The target is a DUF4384 domain-containing protein from an unclassified Bradyrhizobium, possibly just one domain of it. Its binding site spans several strands, their neighboring loops and a short helical stretch, mixing exposed backbone with hydrophobic and charged side chains.

Target sequence: MGSTPTALLDLTGASPSNQAELSVEMLPGRTVTIGSLVSFKVTSKKPGYVVLMDVDAAGRLTQIYPNTASLIRTTRSNGNYVKPGSSLIIPLPTDPYTGVRYVVSPPNGQAMIVGILSASPVQILDLPDIPAEILGKPEMVLAYLSKRTSELRIPDQHDQLREAKWSFDAKPYIIQ

Starting binder: RRANKVTLIKYEYDGETRYGLKEAREDGPIIPFYDLTEKEFEELKEKYDVEVLDPDSDDYKIFKKMLEAIQ

Computed backbone of the complex, before any changes:
């Protein structure tokens, strides 16, 4: 039931926190062409597990990192971990390709990359699509996602569902 | 909860058959692609409910050009 809001979208009290100062940088920039390769540099001032989400012009939310195909090829459970003093590059722009490439595809227009950092281990987040009335407003998109993530409970290493601590960053970009 | 869609592509490049995987929950503007060996391609087809891109589709033609350009 990830349907559209029925009336007024209330985001009061859903202000996003970025206490970890998570930063997602899209490389080579935020104006990109269909068919080009992109990568992401992720830094944070607190340790955590990063998830990258892509929001298209229709509000569809897609998790692009970590992704299911990479998990099939690896047994790593913490490949998306980032800590202060280093950065996570997704994928490395200078290496011979390591089997993963991020390709810009249609449609043209405005999109958004969203970084989400969990203090607890996480690989996949089940979050709803973005309501149409807040597209194009990054702060409202983050407030919405902050509210929806606050409703999640993440298993700890003892299989106890816990409220997780989250940080967010969003970067609009343009597909030409 | 919906699983990410896994779609496979088989294409010709430089006289050789090449194989790739794209993954998206839906067709999104940024698509992760993976180079595959023939063995991996066949195993994914056997073990998972995956779609192989139709060579006549626009989606196939766009992605084949992209994969060829970045070789």
């Amino acid at each position: 039931m990830g349907s559209t809001p029925t009336a007024l979208l209330d985001l009061t009290g859903a202000s996003p926190s970025n206490q970890a100062e998570l930063s997602v940088e899209m490389l080579p920039g935020r104006t990109v062409t269909i068919g080009s390769l992109v990568s992401f540099k992720v830094t944070s001032k607190k340790p955590g597990y990063v998830v990258l989400m892509d929001v298209d012009a229709a509000g569809r939310l897609t998790q692009i990192y970590p992704n299911t195909a990479s998990l099939i090829r690896t047994t790593r459970s913490n490949g998306n971990y980032v800590k202060p003093g280093s950065s996570l590059i997704i994928p490395l722009p200078t290496d011979p390709y390591t089997g993963v490439r991020y390709v810009v595809s249609p449609p043209n227009g405005q999109a958004m990359i969203v970084g989400i950092l969990s203090a607890s281990p996480v690989q996949i987040l089940d979050l709803p699509d973005i309501p149409a009335e807040i597209l194009g407003k990054p702060e409202m998109v983050l407030a919405y996602l902050s509210k929806r993530t606050s409703e999640l409970r993440i298993p700890d290493q003892h299989d106890q569902l816990r409220e997780a601590k989250w940080s967010f960053d969003a970067k609009p970009y343009i597909i030409q | 909860r919906r699983a990410n869609k896994v779609t496979l592509i088989k294409y010709e490049y430089d006289g050789e058959t090449r194989y790739g995987l794209k993954e998206a929950r839906e067709d999104g503007p940024i698509i992760p692609f993976y180079d595959l060996t023939e063995k991996e391609f066949e195993e994914l087809k056997e073990k998972y409910d995956v779609e192989v891109l139709d060579p006549d589709s626009d989606d196939y033609k766009i992605f084949k050009k992209m994969l060829e350009a970045i070789q």

All structures and binding outcomes here come from a prediction model, and none was measured. Each mutant is built on the working design, the best so far, and compared with it. Edits are always in the binder.

The first mutant combines Tyr34Ala and Lys65Glu. Tyr34, in the binder's third strand, hydrogen-bonds to target Asn67 and packs against Ala69, Ser70 and Val100, while Lys65, in the second helix, has no lasting contact. The pair is predicted to be advantageous and joins the working design. Ala34 keeps only the Val100 contact, Glu65 stays off the target, and binder Asn4 gains a hydrogen bond to the backbone of target Gln63. A smaller residue may let the strand settle more comfortably, though neither edit can be credited alone.

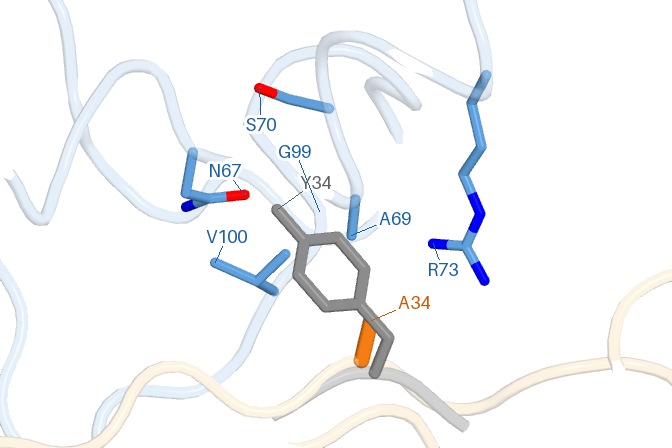
Tyr34Ala near target Asn67, Ala69 and Val100, with the old side chain gray, the new one orange and target residues blue. Only one of the repeated predictions is pictured each time, with dashes for its possible hydrogen bonds; some don't hold up in repeat predictions, and the text doesn't count them.

Next come Pro29Glu and Asp35Glu. Pro29, in a loop, rests on target Asp54, Asp56, Ala111 and Ile175, and Asp35, in the third strand, forms a salt bridge with target Arg101. By the model, this mutant is less likely to bind. Glu29 puts a negative charge beside Asp56, and Glu35 loses the salt bridge. Either could account for the decline.

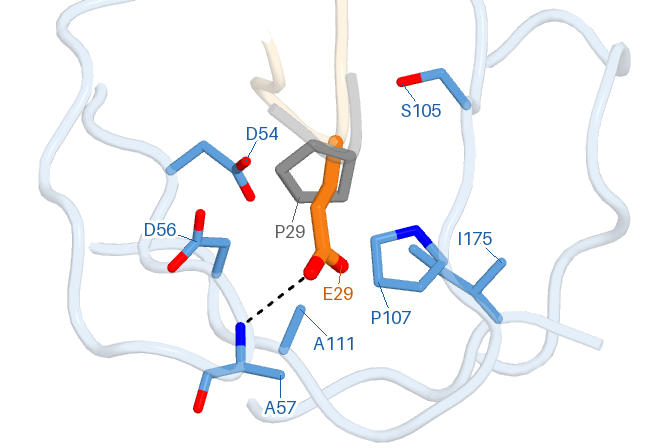
Pro29Glu with target Asp54, Asp56, Ser105 and Ile175.

Arg25Trp replaces a loop arginine that hydrogen-bonds to target Thr62 and the backbone of Leu61. The edit is predicted to be damaging. Tryptophan lies against Thr62 and Gln63 but makes neither bond, suggesting that bulk is no substitute for arginine's long, flexible hydrogen-bond donor.

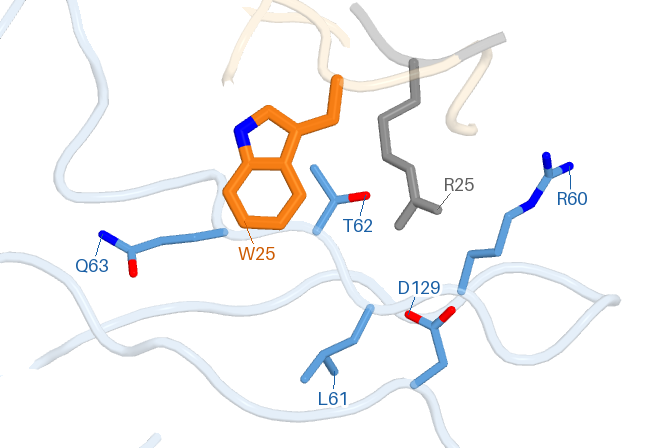
Arg25Trp with target Leu61, Thr62 and Gln63.

Glu23Gln is paired with Gln71Arg. Glu23, in the second strand, packs on target Asn67 and hydrogen-bonds to Thr68 and its backbone, whereas the terminal Gln71 only grazes target Arg101. The model finds this mutant much less likely to bind. Gln23 bonds to the backbone of target Gln63 instead, and Arg71 finds no partner. A carboxylate is well suited to accepting backbone hydrogen bonds near the start of a helix, so its loss is a plausible cause, though the edits are not separated.

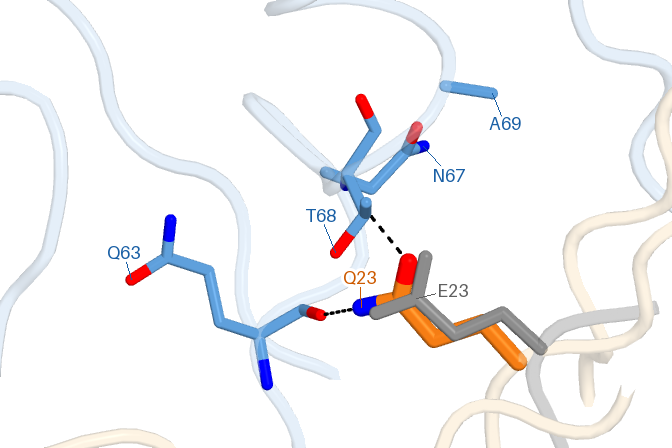
Glu23Gln with target Gln63, Asn67, Thr68 and Ala69.

Arg1Leu and Arg25His exchange two loop arginines. Arg1 forms a salt bridge with target Asp126, and Arg25 bonds to target Leu61 and Thr62. Together the edits are predicted to be damaging. Leu1 merely brushes the target loop around Asp126, and His25 touches Thr62 without hydrogen bonding. The lost bonds echo the tryptophan result, but the missing salt bridge may also contribute.

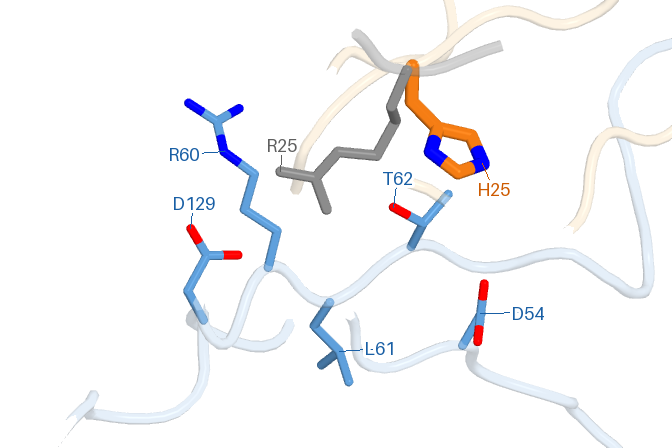
Arg25His with target Arg60, Leu61 and Thr62.

Pro32Met changes a third-strand residue that sits against target Ile64 and Tyr102. This mutant is more likely to bind, by the model, and becomes the working design. Methionine keeps both contacts and also reaches target Asn67. Its flexible, nonpolar side chain probably fills this partly hydrophobic patch better than proline's compact ring.

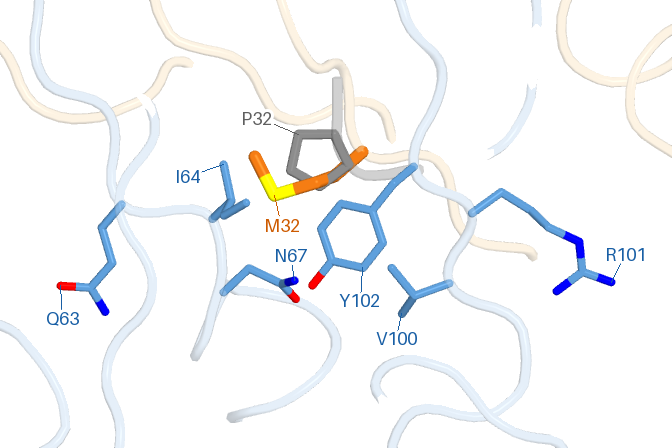
Pro32Met with target Ile64, Asn67 and Tyr102.

Next door, Phe33Gln replaces a residue that packs on target Val103 and pairs, backbone to backbone, with Arg101. The prediction is that this is severely damaging. Gln33 contacts target Val100 instead, the Arg101 pairing disappears, and binder Pro29 loses its bonds to target Ser105. The aromatic ring may be what holds the strand in register along the target.

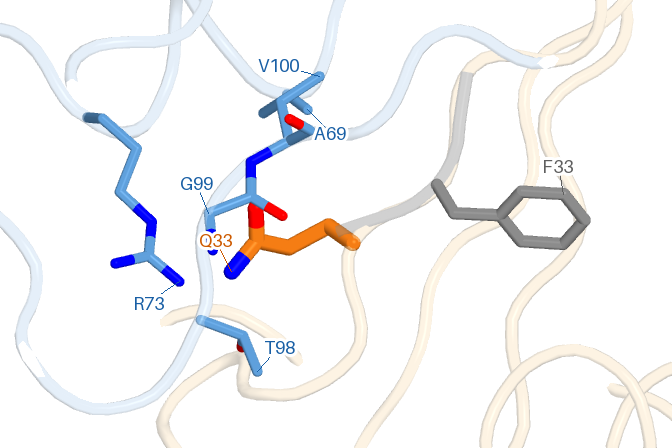
Phe33Gln, with the old binder laid onto the new pose, near target Thr98, Gly99 and Val100.

Met32Gln arrives with Leu44Phe. Met32 lies on target Ile64, Asn67 and Tyr102, and Leu44, in the first helix, touches target Ile72. By the model, binding becomes far less likely. Gln32 keeps the same neighbors and adds a hydrogen bond to Asn67, while Phe44 reaches target Thr68 as well as Ile72. The added contacts do not explain the drop, though a polar amide on a hydrophobic patch or a crowding ring could.

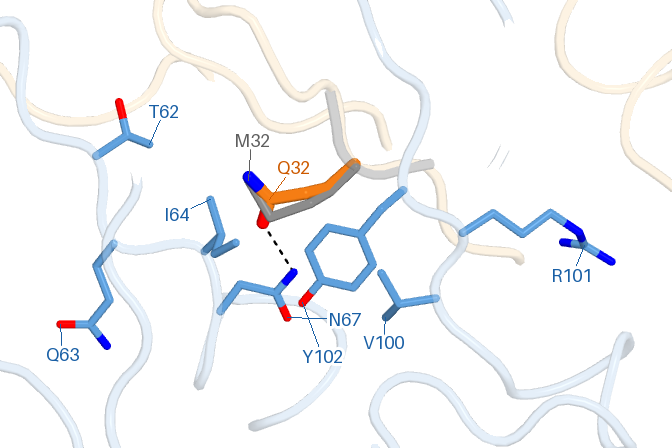
Met32Gln with target Ile64, Asn67 and Tyr102.

Arg1Tyr alters the binder's first residue, which now leans on target Leu127. The edit is predicted to be tolerated, with essentially no change, and the working design stays as it is. Tyr1 makes a backbone-to-backbone hydrogen bond with Leu127. That bond needs no particular side chain, which may explain the indifference.

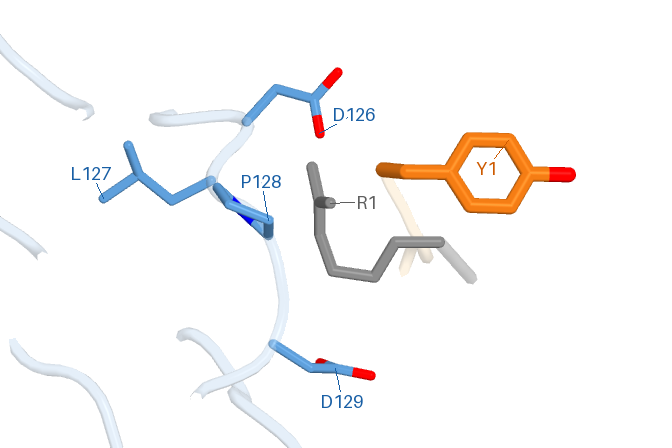
Arg1Tyr with target Asp126, Leu127 and Asp129.

In the first strand, Val6Pro swaps out a valine that packs against target Thr68. The model rates the mutant less likely to bind. Proline hardly reaches Thr68, and binder Asn4 loses its bond to target Gln63. Lacking a backbone NH, proline often disturbs strands, and it may do so here.

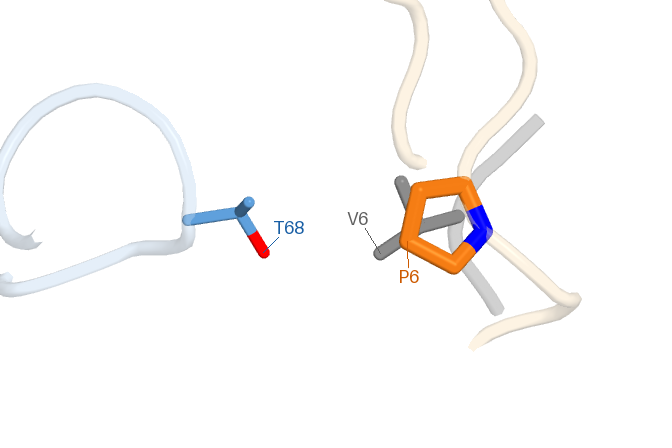
Val6Pro beside target Thr68.

Tyr48His edits a first-helix residue that touches target Thr68 and Ile72. It is predicted to be advantageous and is carried forward. His48 retains only Ile72, but binder Val6 and Leu21 now pack on target Ala69, and Leu21 also reaches target Tyr97. The smaller ring perhaps lets the neighboring strands sit closer.

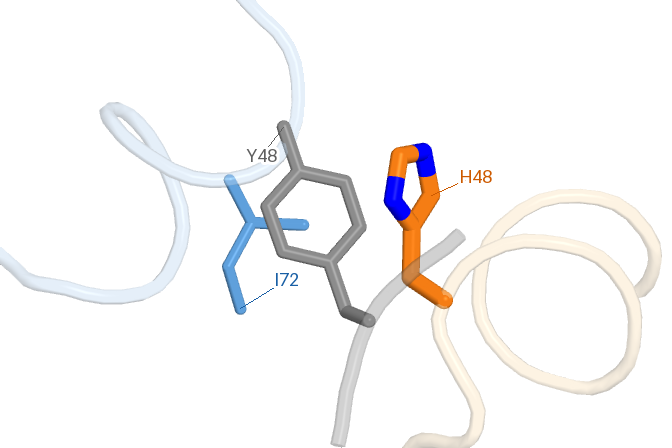
Tyr48His, with the old binder laid onto the new pose, beside target Ile72.

Pro29Leu revisits the proline that rests on target Asp54, Asp56 and Ile175 and shares a backbone hydrogen bond with Ser105. This mutant is far less likely to bind, according to the model. The pose shifts: Leu29 meets target Asp54, Ile64 and Val104, and binder Gly28 takes over the Ser105 bond. With glutamate also part of a losing mutant, proline's rigid shape seems to matter for positioning this loop.

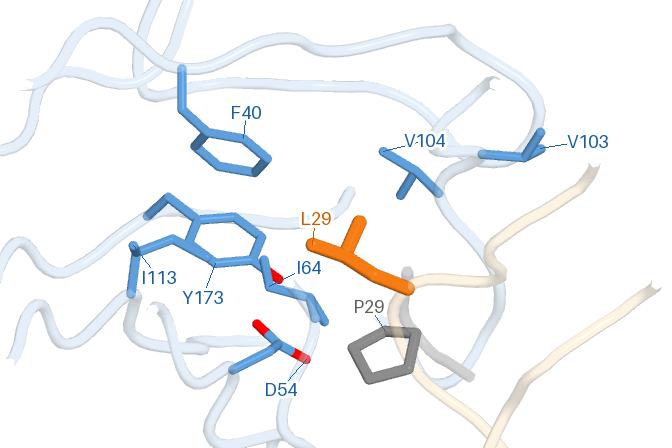
Pro29Leu with target Asp54, Ile64 and Val104.

Glu23Thr shortens the side chain that bonds to target Thr68 and to the backbones of Thr68 and Ala69. The predicted effect is damaging. Thr23 makes no lasting contact, and binder Arg25 loses its links to target Arg60, Leu61 and Asp129. Threonine lacks glutamate's reach and, like glutamine, its charge, so the position appears to favor a long acidic residue.

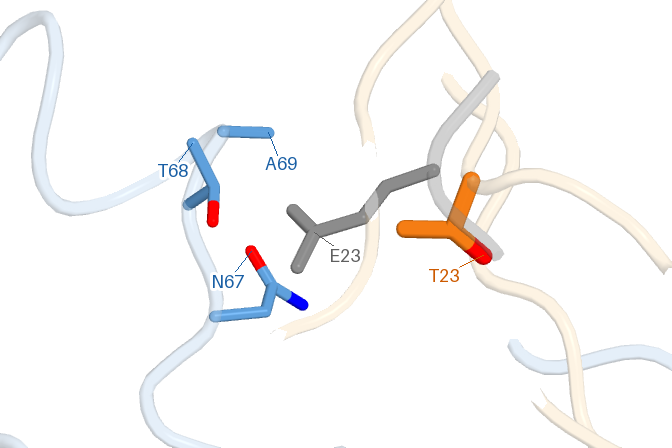
Glu23Thr with target Asn67, Thr68 and Ala69.

Arg25Ile and Glu26Ala change adjacent loop residues. Arg25 bonds to the backbone of target Leu61 and forms a salt bridge with Asp129, while Glu26 pairs with target Arg60. The mutant is less likely to bind, by the model. Ile25 packs on target Thr62 and Ile64, Ala26 loses contact, and binder Asp27 picks up the Arg60 salt bridge. The edits cannot be separated, but every replacement for Arg25 has given up the Leu61 bond.

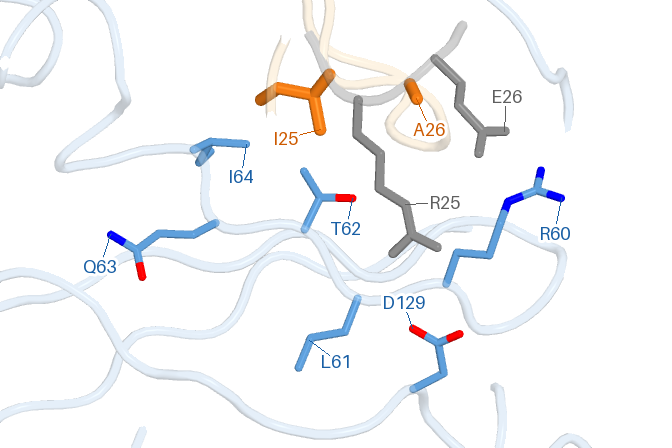
Arg25Ile and Glu26Ala with target Arg60, Leu61, Thr62 and Asp129.

Leu44Ile rearranges a helical side chain that now packs on target Arg73 and Tyr97. The swap is predicted to be damaging. Ile44 keeps Tyr97 but trades Arg73 for target Ile72. The contacts say little about why, though isoleucine's branch near the backbone suits helices less well than leucine's shape does.

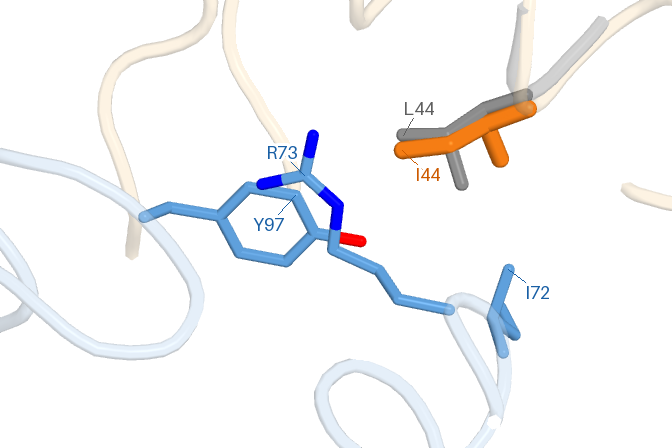
Leu44Ile with target Ile72, Arg73 and Tyr97.

The best design overall carries Pro32Met, Tyr34Ala, Tyr48His and Lys65Glu. By the model, it is far more likely to bind than the starting binder, and its interface is confidently predicted.

Final binder: RRANKVTLIKYEYDGETRYGLKEAREDGPIIMFADLTEKEFEELKEKHDVEVLDPDSDDYKIFKEMLEAIQ

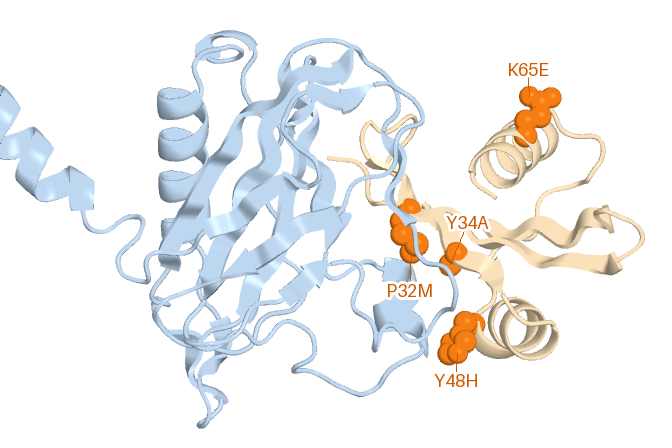
The final complex, with the target pale blue, the binder pale orange and side chains that differ from the start as orange spheres.

What this target wants, as far as the predictions go, is a binder strand paired with its backbone at Thr98, Arg101, Val103 and Ser105. Along that stretch of the binder, they favor a rigid proline at 29, a flexible nonpolar residue at 32 against target Tyr102, and phenylalanine at 33 over target Val103. A small residue at 34 and an aspartate at 35, facing target Arg101, also fit, though both were tested only alongside other edits.

Around the strand, the predictions favor glutamate at binder position 23 for the backbone of target Thr68 and Ala69, and arginine at 25 for target Leu61 and Asp129. Against the target's helical stretch they prefer valine at 6, leucine at 44 and histidine over tyrosine at 48, while position 1 accepts arginine or tyrosine. They argue against proline at 6, glutamine at 33 and trading the charged anchors for hydrophobic bulk, and more tentatively against glutamine at 32 or an acid beside target Asp56.